Engineer: A phenylalanine sits in a target loop, beside strands rich in arginine and lysine. The protein is a putative ATP-dependent zinc protease domain-containing protein from Candidatus Saccharibacteria bacterium.

Target: MNSNRLILGYTEKIKIKQIDGTKISAPLVWAKVDTGAFSGVVHAENITEVGDKLEFDLFGDESLHMSISGFKTRYVRNTHGGRKKRYLADMIFEINGQEHTTKIGLDDRNKMKFDVLLGRYFIHAEQALVDTQRNIENDVEWKEMGE

Starting minibinder: QELSEEDLEELEFFLSLFGFDPSDFIPAYANGSIAILYSPDGDPYAIYDDNFDEDEVERLLRERR

Here is the predicted structure of the unmutated complex.
């Protein structure tokens, strides 16, 4: 199996095709491959529950508005603070013309450099290898050190 | 009541979505609607679905302080 394993770089250019069975014509975007995170996440803005549906602007782009069903959600809290809520969906996307599926979070992450993060859940499910030299030009910290 | 492997995986996923490292948390109580876990600092946290009774969440957290 090792000779046929998917190799992922520091980033990969992806095209999201569906979220929870809802199709979208999204642009190619860079996704960070992050072995330090268990879950992946896709940046979305204006996330709102309307009836049984979750509505949001994918990548914070109003032209990429989506309405999905079948998402999962949970609250978290402790004894001291208010509660927070997170959303989990299934995503179908392409890397280099090959289709993949993963569970992914939907959250407003406007401080993130990349709109998509692929975590260990995806990396392990694909039995992928991570090559930190692949697409290293997108690692700003490393690139600045070499300049 | 013990969680299925699927339920545990989902719990770990949500812990990660909340910004935690799931491996740092210690489960204290769980069923299909709620999990109570301890942070590394010993603070209890609840992760629960939309319809779980908030007064019961508060009670479960207080029992574990």
């Amino acid at each position: 199996m090792n000779s046929n394993r998917l190799i992922l770089g520091y980033t990969e250019k992806i095209k999201i095709k569906q979220i929870d069975g809802t199709k979208i014509s999204a642009p190619l975007v860079w996704a960070k491959v992050d072995t330090g995170a268990f879950s992946g996440v896709v940046h979305a803005e204006n996330i709102t529950e309307v009836g049984d549906k979750l509505e949001f602007d994918l990548f914070g782009d109003e032209s990429l508005h989506m309405s999905i069903s079948g998402f999962k959600t949970r609250y978290v809290r402790n004894t001291h603070g208010g509660r927070k809520k997170r959303y989990l969906a299934d995503m179908i996307f392409e890397i280099n013309g090959q289709e993949h599926t993963t569970k992914i979070g939907l959250d407003d992450r406007n401080k993130m450099k990349f709109d998509v993060l692929l975590g260990r859940y995806f990396i392990h499910a694909e039995q992928a290898l991570v090559d930190t030299q692949r697409n290293i030009e997108n690692d700003v910290e490393w690139k600045e050190m070499g300049e | 009541q013990e969680l299925s492997e699927e339920d545990l995986e989902e719990l770990e996923f949500f812990l990660s979505l909340f910004g935690f490292d799931p491996s740092d948390f210690i489960p204290a109580y769980a069923n299909g609607s709620i999990a109570i876990l301890y942070s590394p600092d010993g603070d209890p946290y609840a992760i629960y679905d939309d319809n779980f009774d908030e007064d019961e969440v508060e009670r479960l957290l207080r029992e574990r302080r």

Analyst: Every structure here, and every gain, loss or tie in binding, is computed rather than measured. Replacements are always in the binder, and the template is the best design so far.

Engineer: Would I regret ordering Phe14Tyr + Tyr48Arg?

Analyst: Probably; predicted binding gets far worse, with no reliable complex. Phe14, in the first helix, lies against target Leu88, Lys72, Arg74 and Arg86, while Tyr48 pairs its backbone with target Tyr75 and leans on Arg77. A crowded hydroxyl or added positive charge could be responsible.

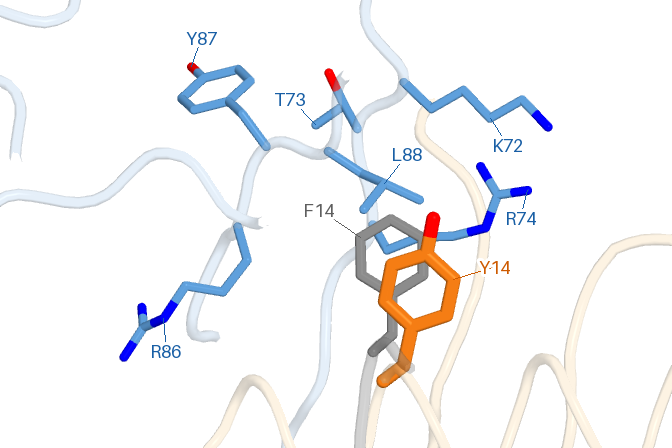
Phe14Tyr near target Arg74, Arg86 and Leu88, with the old side chain gray, the new orange and target residues blue. Throughout, dashed lines are the polar contacts of just the one model drawn; only those that persist from model to model count as bonds in the text.

Engineer: Is binding better after Glu9Trp + Glu58Asp, or not?

Analyst: Not better; it is predicted to be about unchanged. Trp9 adds target Phe38 to the Tyr121 contact, and Asp58 keeps the salt bridge to target Arg77. The template stays.

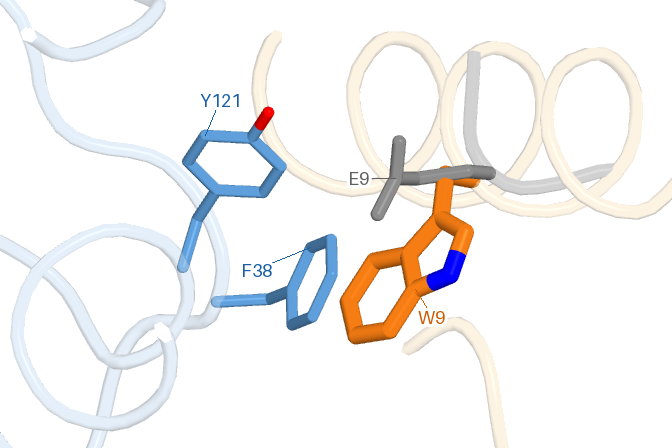
Glu9Trp beside target Phe38 and Tyr121.

Engineer: True or false: Glu10Asp + Phe13Ile binds less tightly than the template.

Analyst: False; it is predicted to bind more tightly, and becomes the template. Asp10 keeps its salt bridge to target Lys72 and trades Arg74 for Lys103. Ile13 still fits among target Phe38, Leu88 and Tyr121, while binder Glu6 and Glu9 gain salt bridges. The shorter side chains may seat the helix better, though neither earns the credit alone.

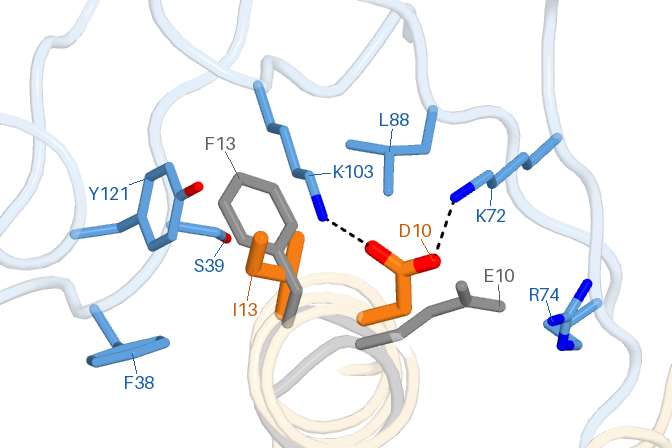
Glu10Asp + Phe13Ile among target Phe38, Lys72, Leu88, Lys103 and Tyr121.

Engineer: Does Ile47Asp + Asp50Asn bind less or more avidly?

Analyst: Far less avidly in the prediction, which finds no dependable arrangement. Ile47, on the binder's pairing strand, covers target Val76 and Arg74, and a charge probably suits that spot poorly. Asn50 also gives up the charge that pairs with target Lys85.

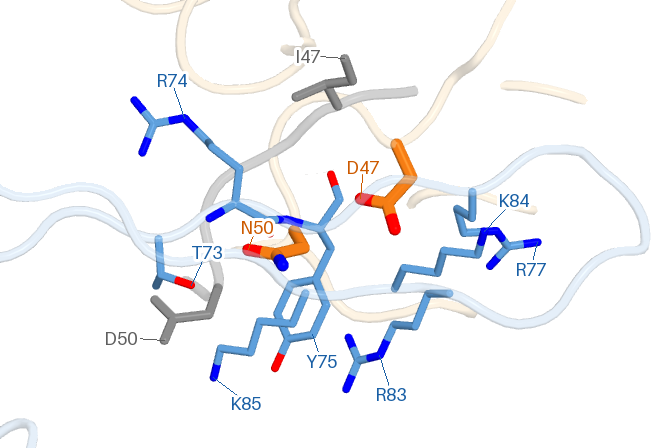
Ile47Asp + Asp50Asn, overlaid on the template's pose, near target Arg74, Tyr75 and Lys85.

Engineer: Is Ile47Thr + Leu61Lys worse at binding?

Analyst: Yes, far worse as modelled, with no trustworthy placement. Threonine keeps isoleucine's branching but offers target Val76 less hydrocarbon. Lys61 puts positive charge where leucine, in the second helix, rests on target Arg77 and Asn78. Either could hurt.

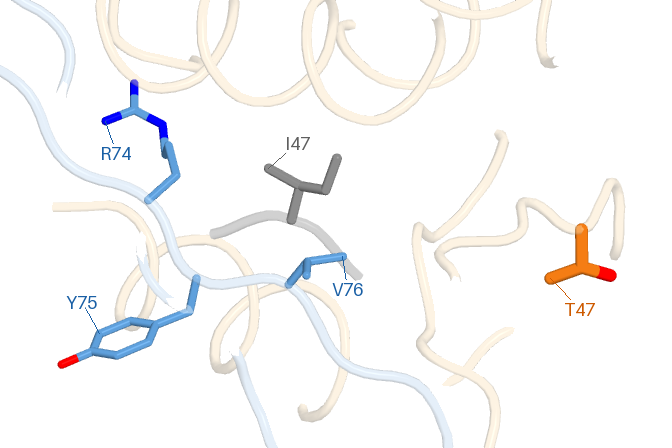
Ile47Thr, overlaid on the template's pose, near target Arg74 and Val76.

Engineer: Would ordering Ile13Phe + Phe14Trp be a mistake?

Analyst: Not really; expected binding is about the same. Both rings keep their predecessors' target neighbors, although binder Glu6 and Glu9 lose their salt bridges. There seems to be room for tryptophan, but the template stays.

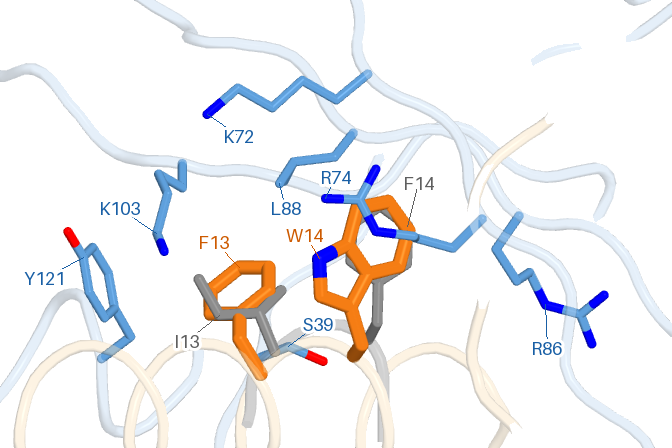
Ile13Phe + Phe14Trp near target Arg74, Arg86, Leu88 and Tyr121.

Engineer: Does Phe14Arg + Tyr45Glu improve binding, or not?

Analyst: It doesn't. Predicted binding is far worse, and the complex becomes uncertain. Arg14 would face target Lys72, Arg74 and Arg86, so repulsion is plausible. Glu45 also removes the ring that touches target Asn78.

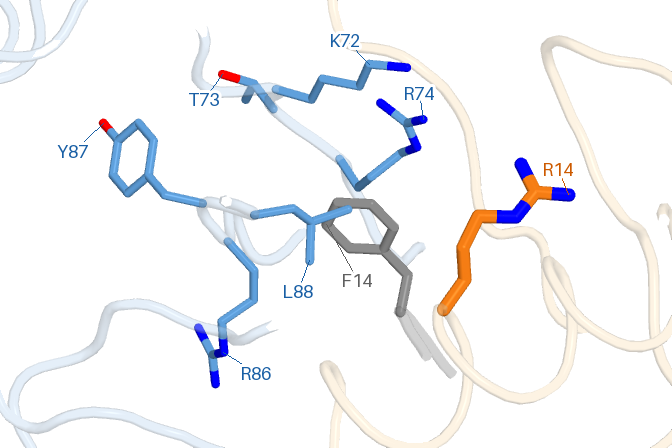
Phe14Arg near target Lys72, Arg74 and Arg86.

Engineer: True or false: Asp10Pro + Pro44Met weakens binding.

Analyst: True, according to the prediction. Pro10 loses the salt bridges to target Lys72 and Lys103 and only grazes Arg74; proline may also strain the helix. Met44, like the proline before it, just brushes target Asn78 and Thr79.

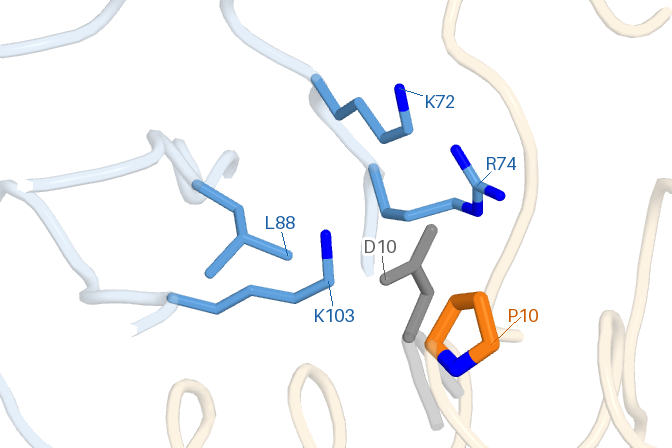
Asp10Pro near target Lys72, Arg74 and Lys103.

Engineer: May I ask whether Phe14Trp + Tyr45Trp binds less or more avidly?

Analyst: About equally avidly, as computed. Trp14 additionally reaches target Tyr87, and Trp45 spreads from target Asn78 onto Val76 and Arg77. Binder Glu6 and Glu9 lose their salt bridges, perhaps offsetting that coverage. Neither replacement is kept.

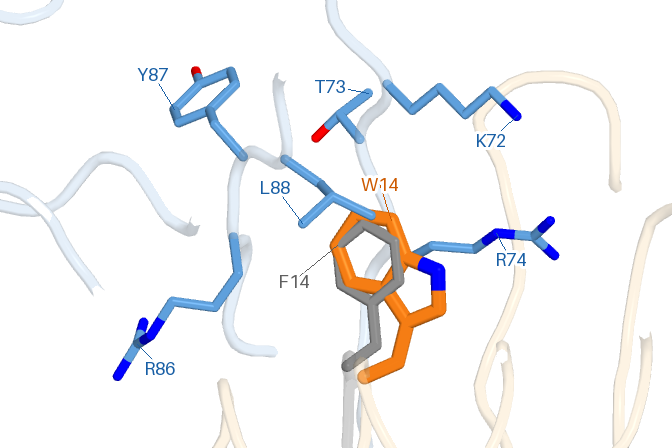
Phe14Trp near target Arg74, Arg86, Tyr87 and Leu88.

Engineer: Is Leu17Trp + Leu61Phe a poorer binder than the template?

Analyst: Yes, far poorer in the model, with no convincing fit. Leu17 nestles against target Ser39 and Gly105, and its backbone hydrogen-bonds to Arg86. Tryptophan may be too bulky there, though Phe61 could also crowd target Arg77.

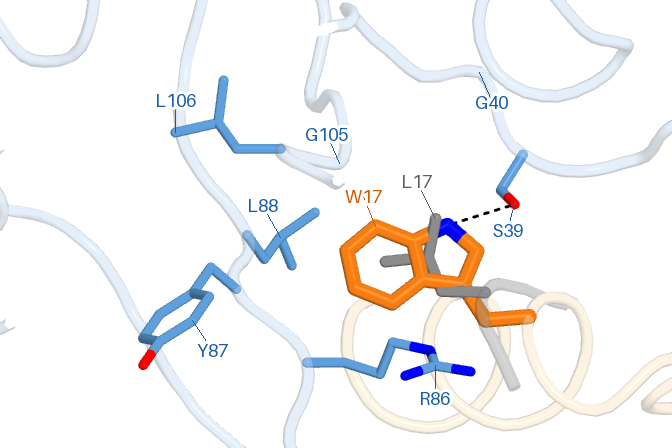
Leu17Trp near target Ser39, Arg86 and Gly105.

Engineer: Is Ala46Tyr + Leu61Gln something I'd regret ordering?

Analyst: Probably; predicted binding falls sharply, and the placement is unreliable. Ala46 bonds backbone to backbone with target Arg77, a pairing that a large ring might disturb. Gln61 also makes a hydrophobic contact with that arginine more polar.

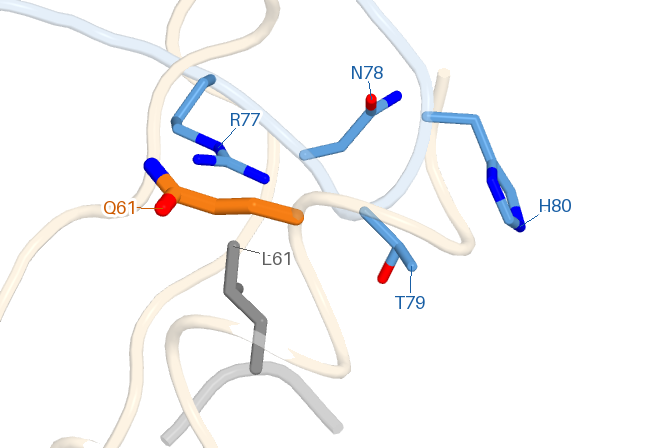
Leu61Gln, overlaid on the template's pose, near target Arg77 and Asn78.

Engineer: Is binding better after Phe18Leu + Glu58Trp?

Analyst: No, it is predicted to be worse. Phe18 spans target Arg74 to Val76 and Lys84 to Arg86, whereas leucine reaches only Val76, Lys84 and Arg86. Trp58 touches target Arg77 but forfeits the salt bridge. Both losses may matter.

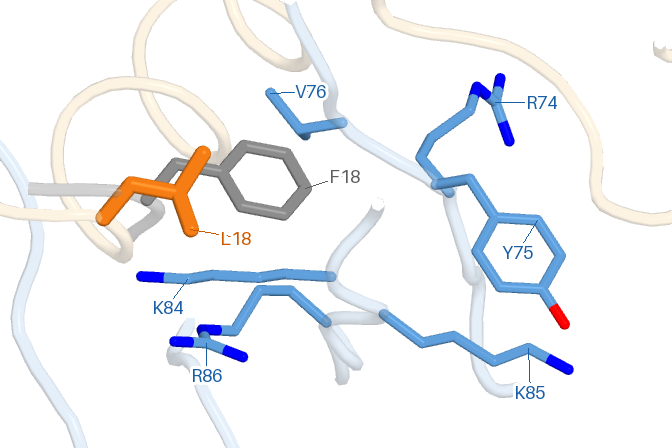
Phe18Leu near target Val76, Lys84 and Arg86.

Engineer: True or false: Glu12Ala + Phe14Trp loosens binding.

Analyst: False; predicted binding tightens, making this the template. Ala12 still touches target Phe38, and Trp14 keeps phenylalanine's neighbors. Binder Asp10 gains a salt bridge to target Arg74, and Ile13 and Ser16 gain hydrogen bonds to the Phe38–Ser39 loop, while Glu6 and Glu9 lose their salt bridges. Earlier Trp14 variants only tied, so Ala12 may help, but it is never tried alone.

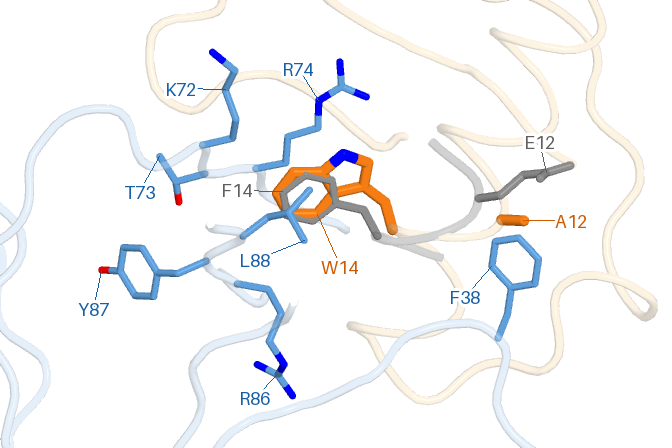
Glu12Ala + Phe14Trp near target Phe38, Arg74, Arg86 and Leu88.

Engineer: Does Asp49Thr + Arg64Leu bind more avidly, or less?

Analyst: About equally, by prediction, so the template stays. Binder Thr49, in a loop, replaces a salt bridge to target Arg74 with simple contact, suggesting that bridge is dispensable. Position 64 makes no steady contact either way.

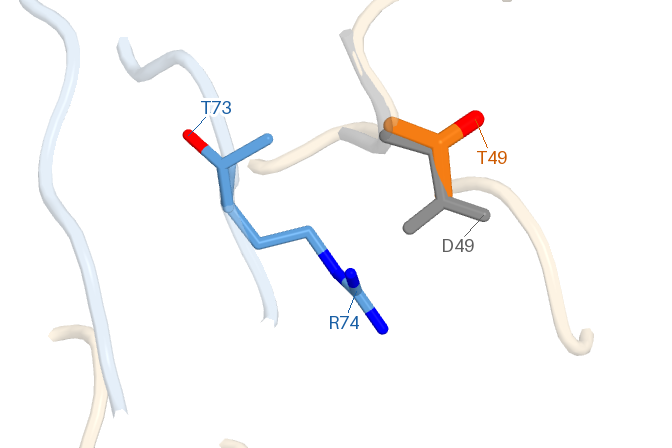
Asp49Thr beside target Thr73 and Arg74.

Engineer: Is Ser39Asp + Asp43Leu worse at binding?

Analyst: No, the predictions are comparable, and neither is kept. Binder position 39 has no lasting target contact. Leu43 settles against target Asn78 and His80, where aspartate only skims the histidine, without evident benefit.

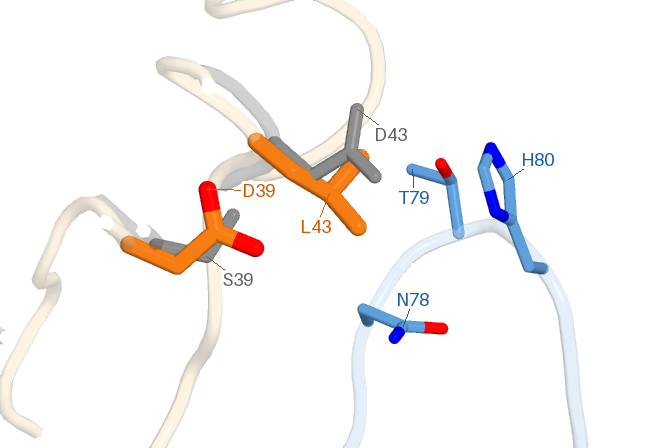
Ser39Asp + Asp43Leu, with target Asn78, Thr79 and His80.

Engineer: Would I be sorry to order Ala12Glu + Ile13Ala?

Analyst: Probably; modelled binding is far worse. Ala13 keeps target Phe38 and the backbone bond to Ser39 but no longer reaches Leu88 or Tyr121. Since earlier templates carry Glu12, that vacated hydrophobic space is the likelier cause.

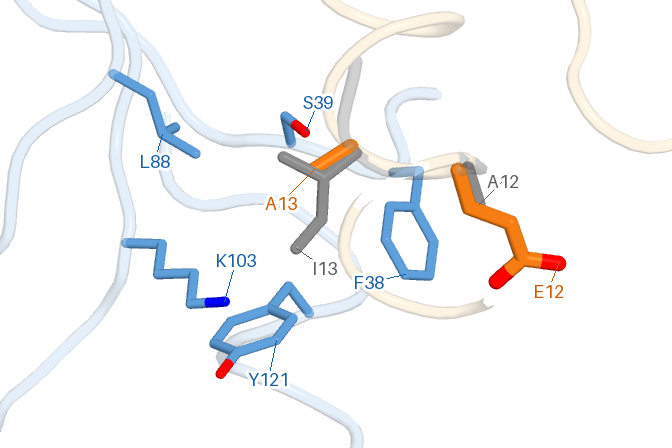
Ala12Glu + Ile13Ala near target Phe38, Leu88 and Tyr121.

Engineer: Does Asp53Ser + Arg65Gln bind better, or not?

Analyst: Not better; the prediction is essentially unchanged. Position 53 has no steady target contact. Gln65 gains a hydrogen bond to target Thr79, but an exposed bond at the chain's end may be worth little. The template stays.

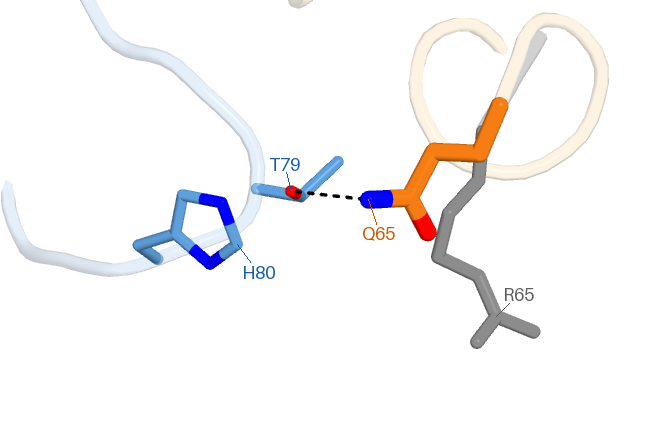
Arg65Gln beside target Thr79 and His80.

Engineer: True or false: Tyr48Gln + Asp50Asn binds less tightly.

Analyst: True, as computed. Gln48 preserves the backbone pairing with target Tyr75 but loses contact with Arg77, and binder Glu58 loses its bridge to that arginine. Asn50 hydrogen-bonds to Tyr75 and escapes target Glu49's like charge, yet surrenders the Lys85 salt bridge. Apparently the losses weigh more.

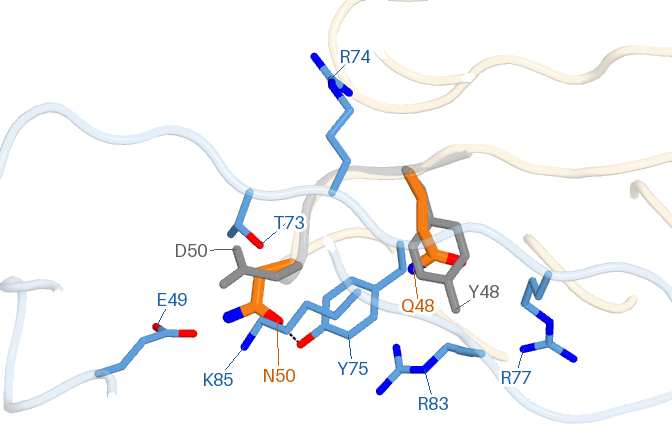
Tyr48Gln + Asp50Asn near target Glu49, Tyr75, Arg77 and Lys85.

Engineer: And does Phe18Asp + Glu54Val bind less or more avidly?

Analyst: Far less avidly, the prediction says. Asp18 forms a salt bridge with target Arg86 and still touches Val76, but abandons most of the ring's footprint. Val54 loses the bridges to target Arg77 and Arg83. As with Leu18, shrinking the ring coincides with losing an acid, so the blame can't be divided.

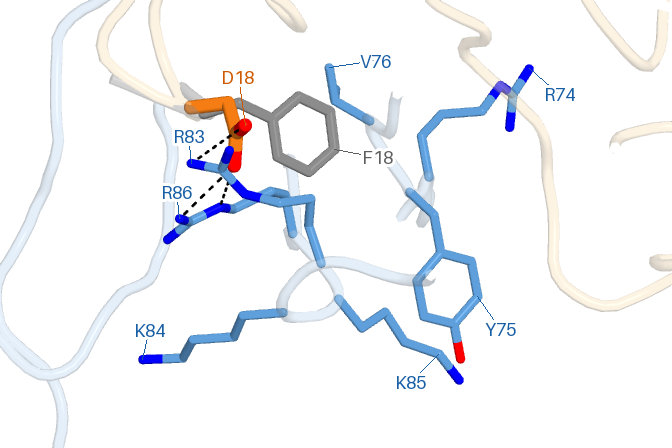
Phe18Asp near target Val76, Lys84 and Arg86.

Engineer: Which design comes out best?

Analyst: The one carrying Glu10Asp + Glu12Ala + Phe13Ile + Phe14Trp, with a confidently modelled interface and better predicted binding than the start.

Its sequence: QELSEEDLEDLAIWLSLFGFDPSDFIPAYANGSIAILYSPDGDPYAIYDDNFDEDEVERLLRERR

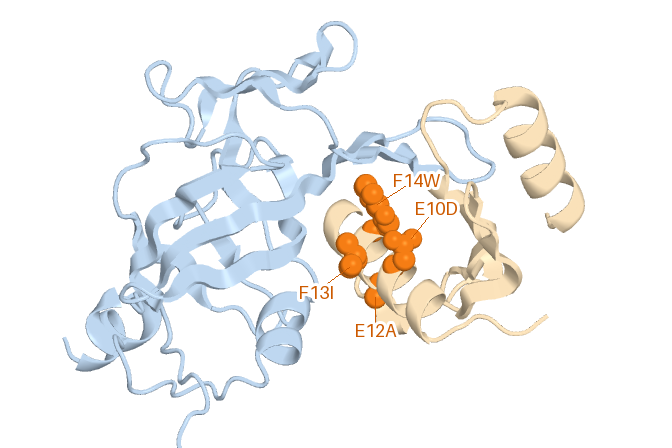
The whole final complex, with the target pale blue, the binder pale orange and side chains that differ from the start as orange spheres.

Engineer: So what does this target want from a binder?

Analyst: The predictions favor a hydrophobic helix face beside a paired strand, edged with acids. On the helix, that means isoleucine or phenylalanine at 13, phenylalanine or tryptophan at 14, leucine at 17 and phenylalanine at 18, with alanine suiting 12. On the strand, they favor small Ala46, hydrophobic Ile47 and aromatic Tyr48 along target Arg74 to Arg77, with Leu61 alongside. Acids at binder 10, 50, 54 and 58 complement the target's arginines and lysines, while extra peripheral contacts bring little.

Because replacements come in pairs, the warnings are inferences: avoid shrinking 13 or 18, enlarging 17 or 46, making 47 polar, putting proline at 10, or adding positive charge at 14, 48 or 61.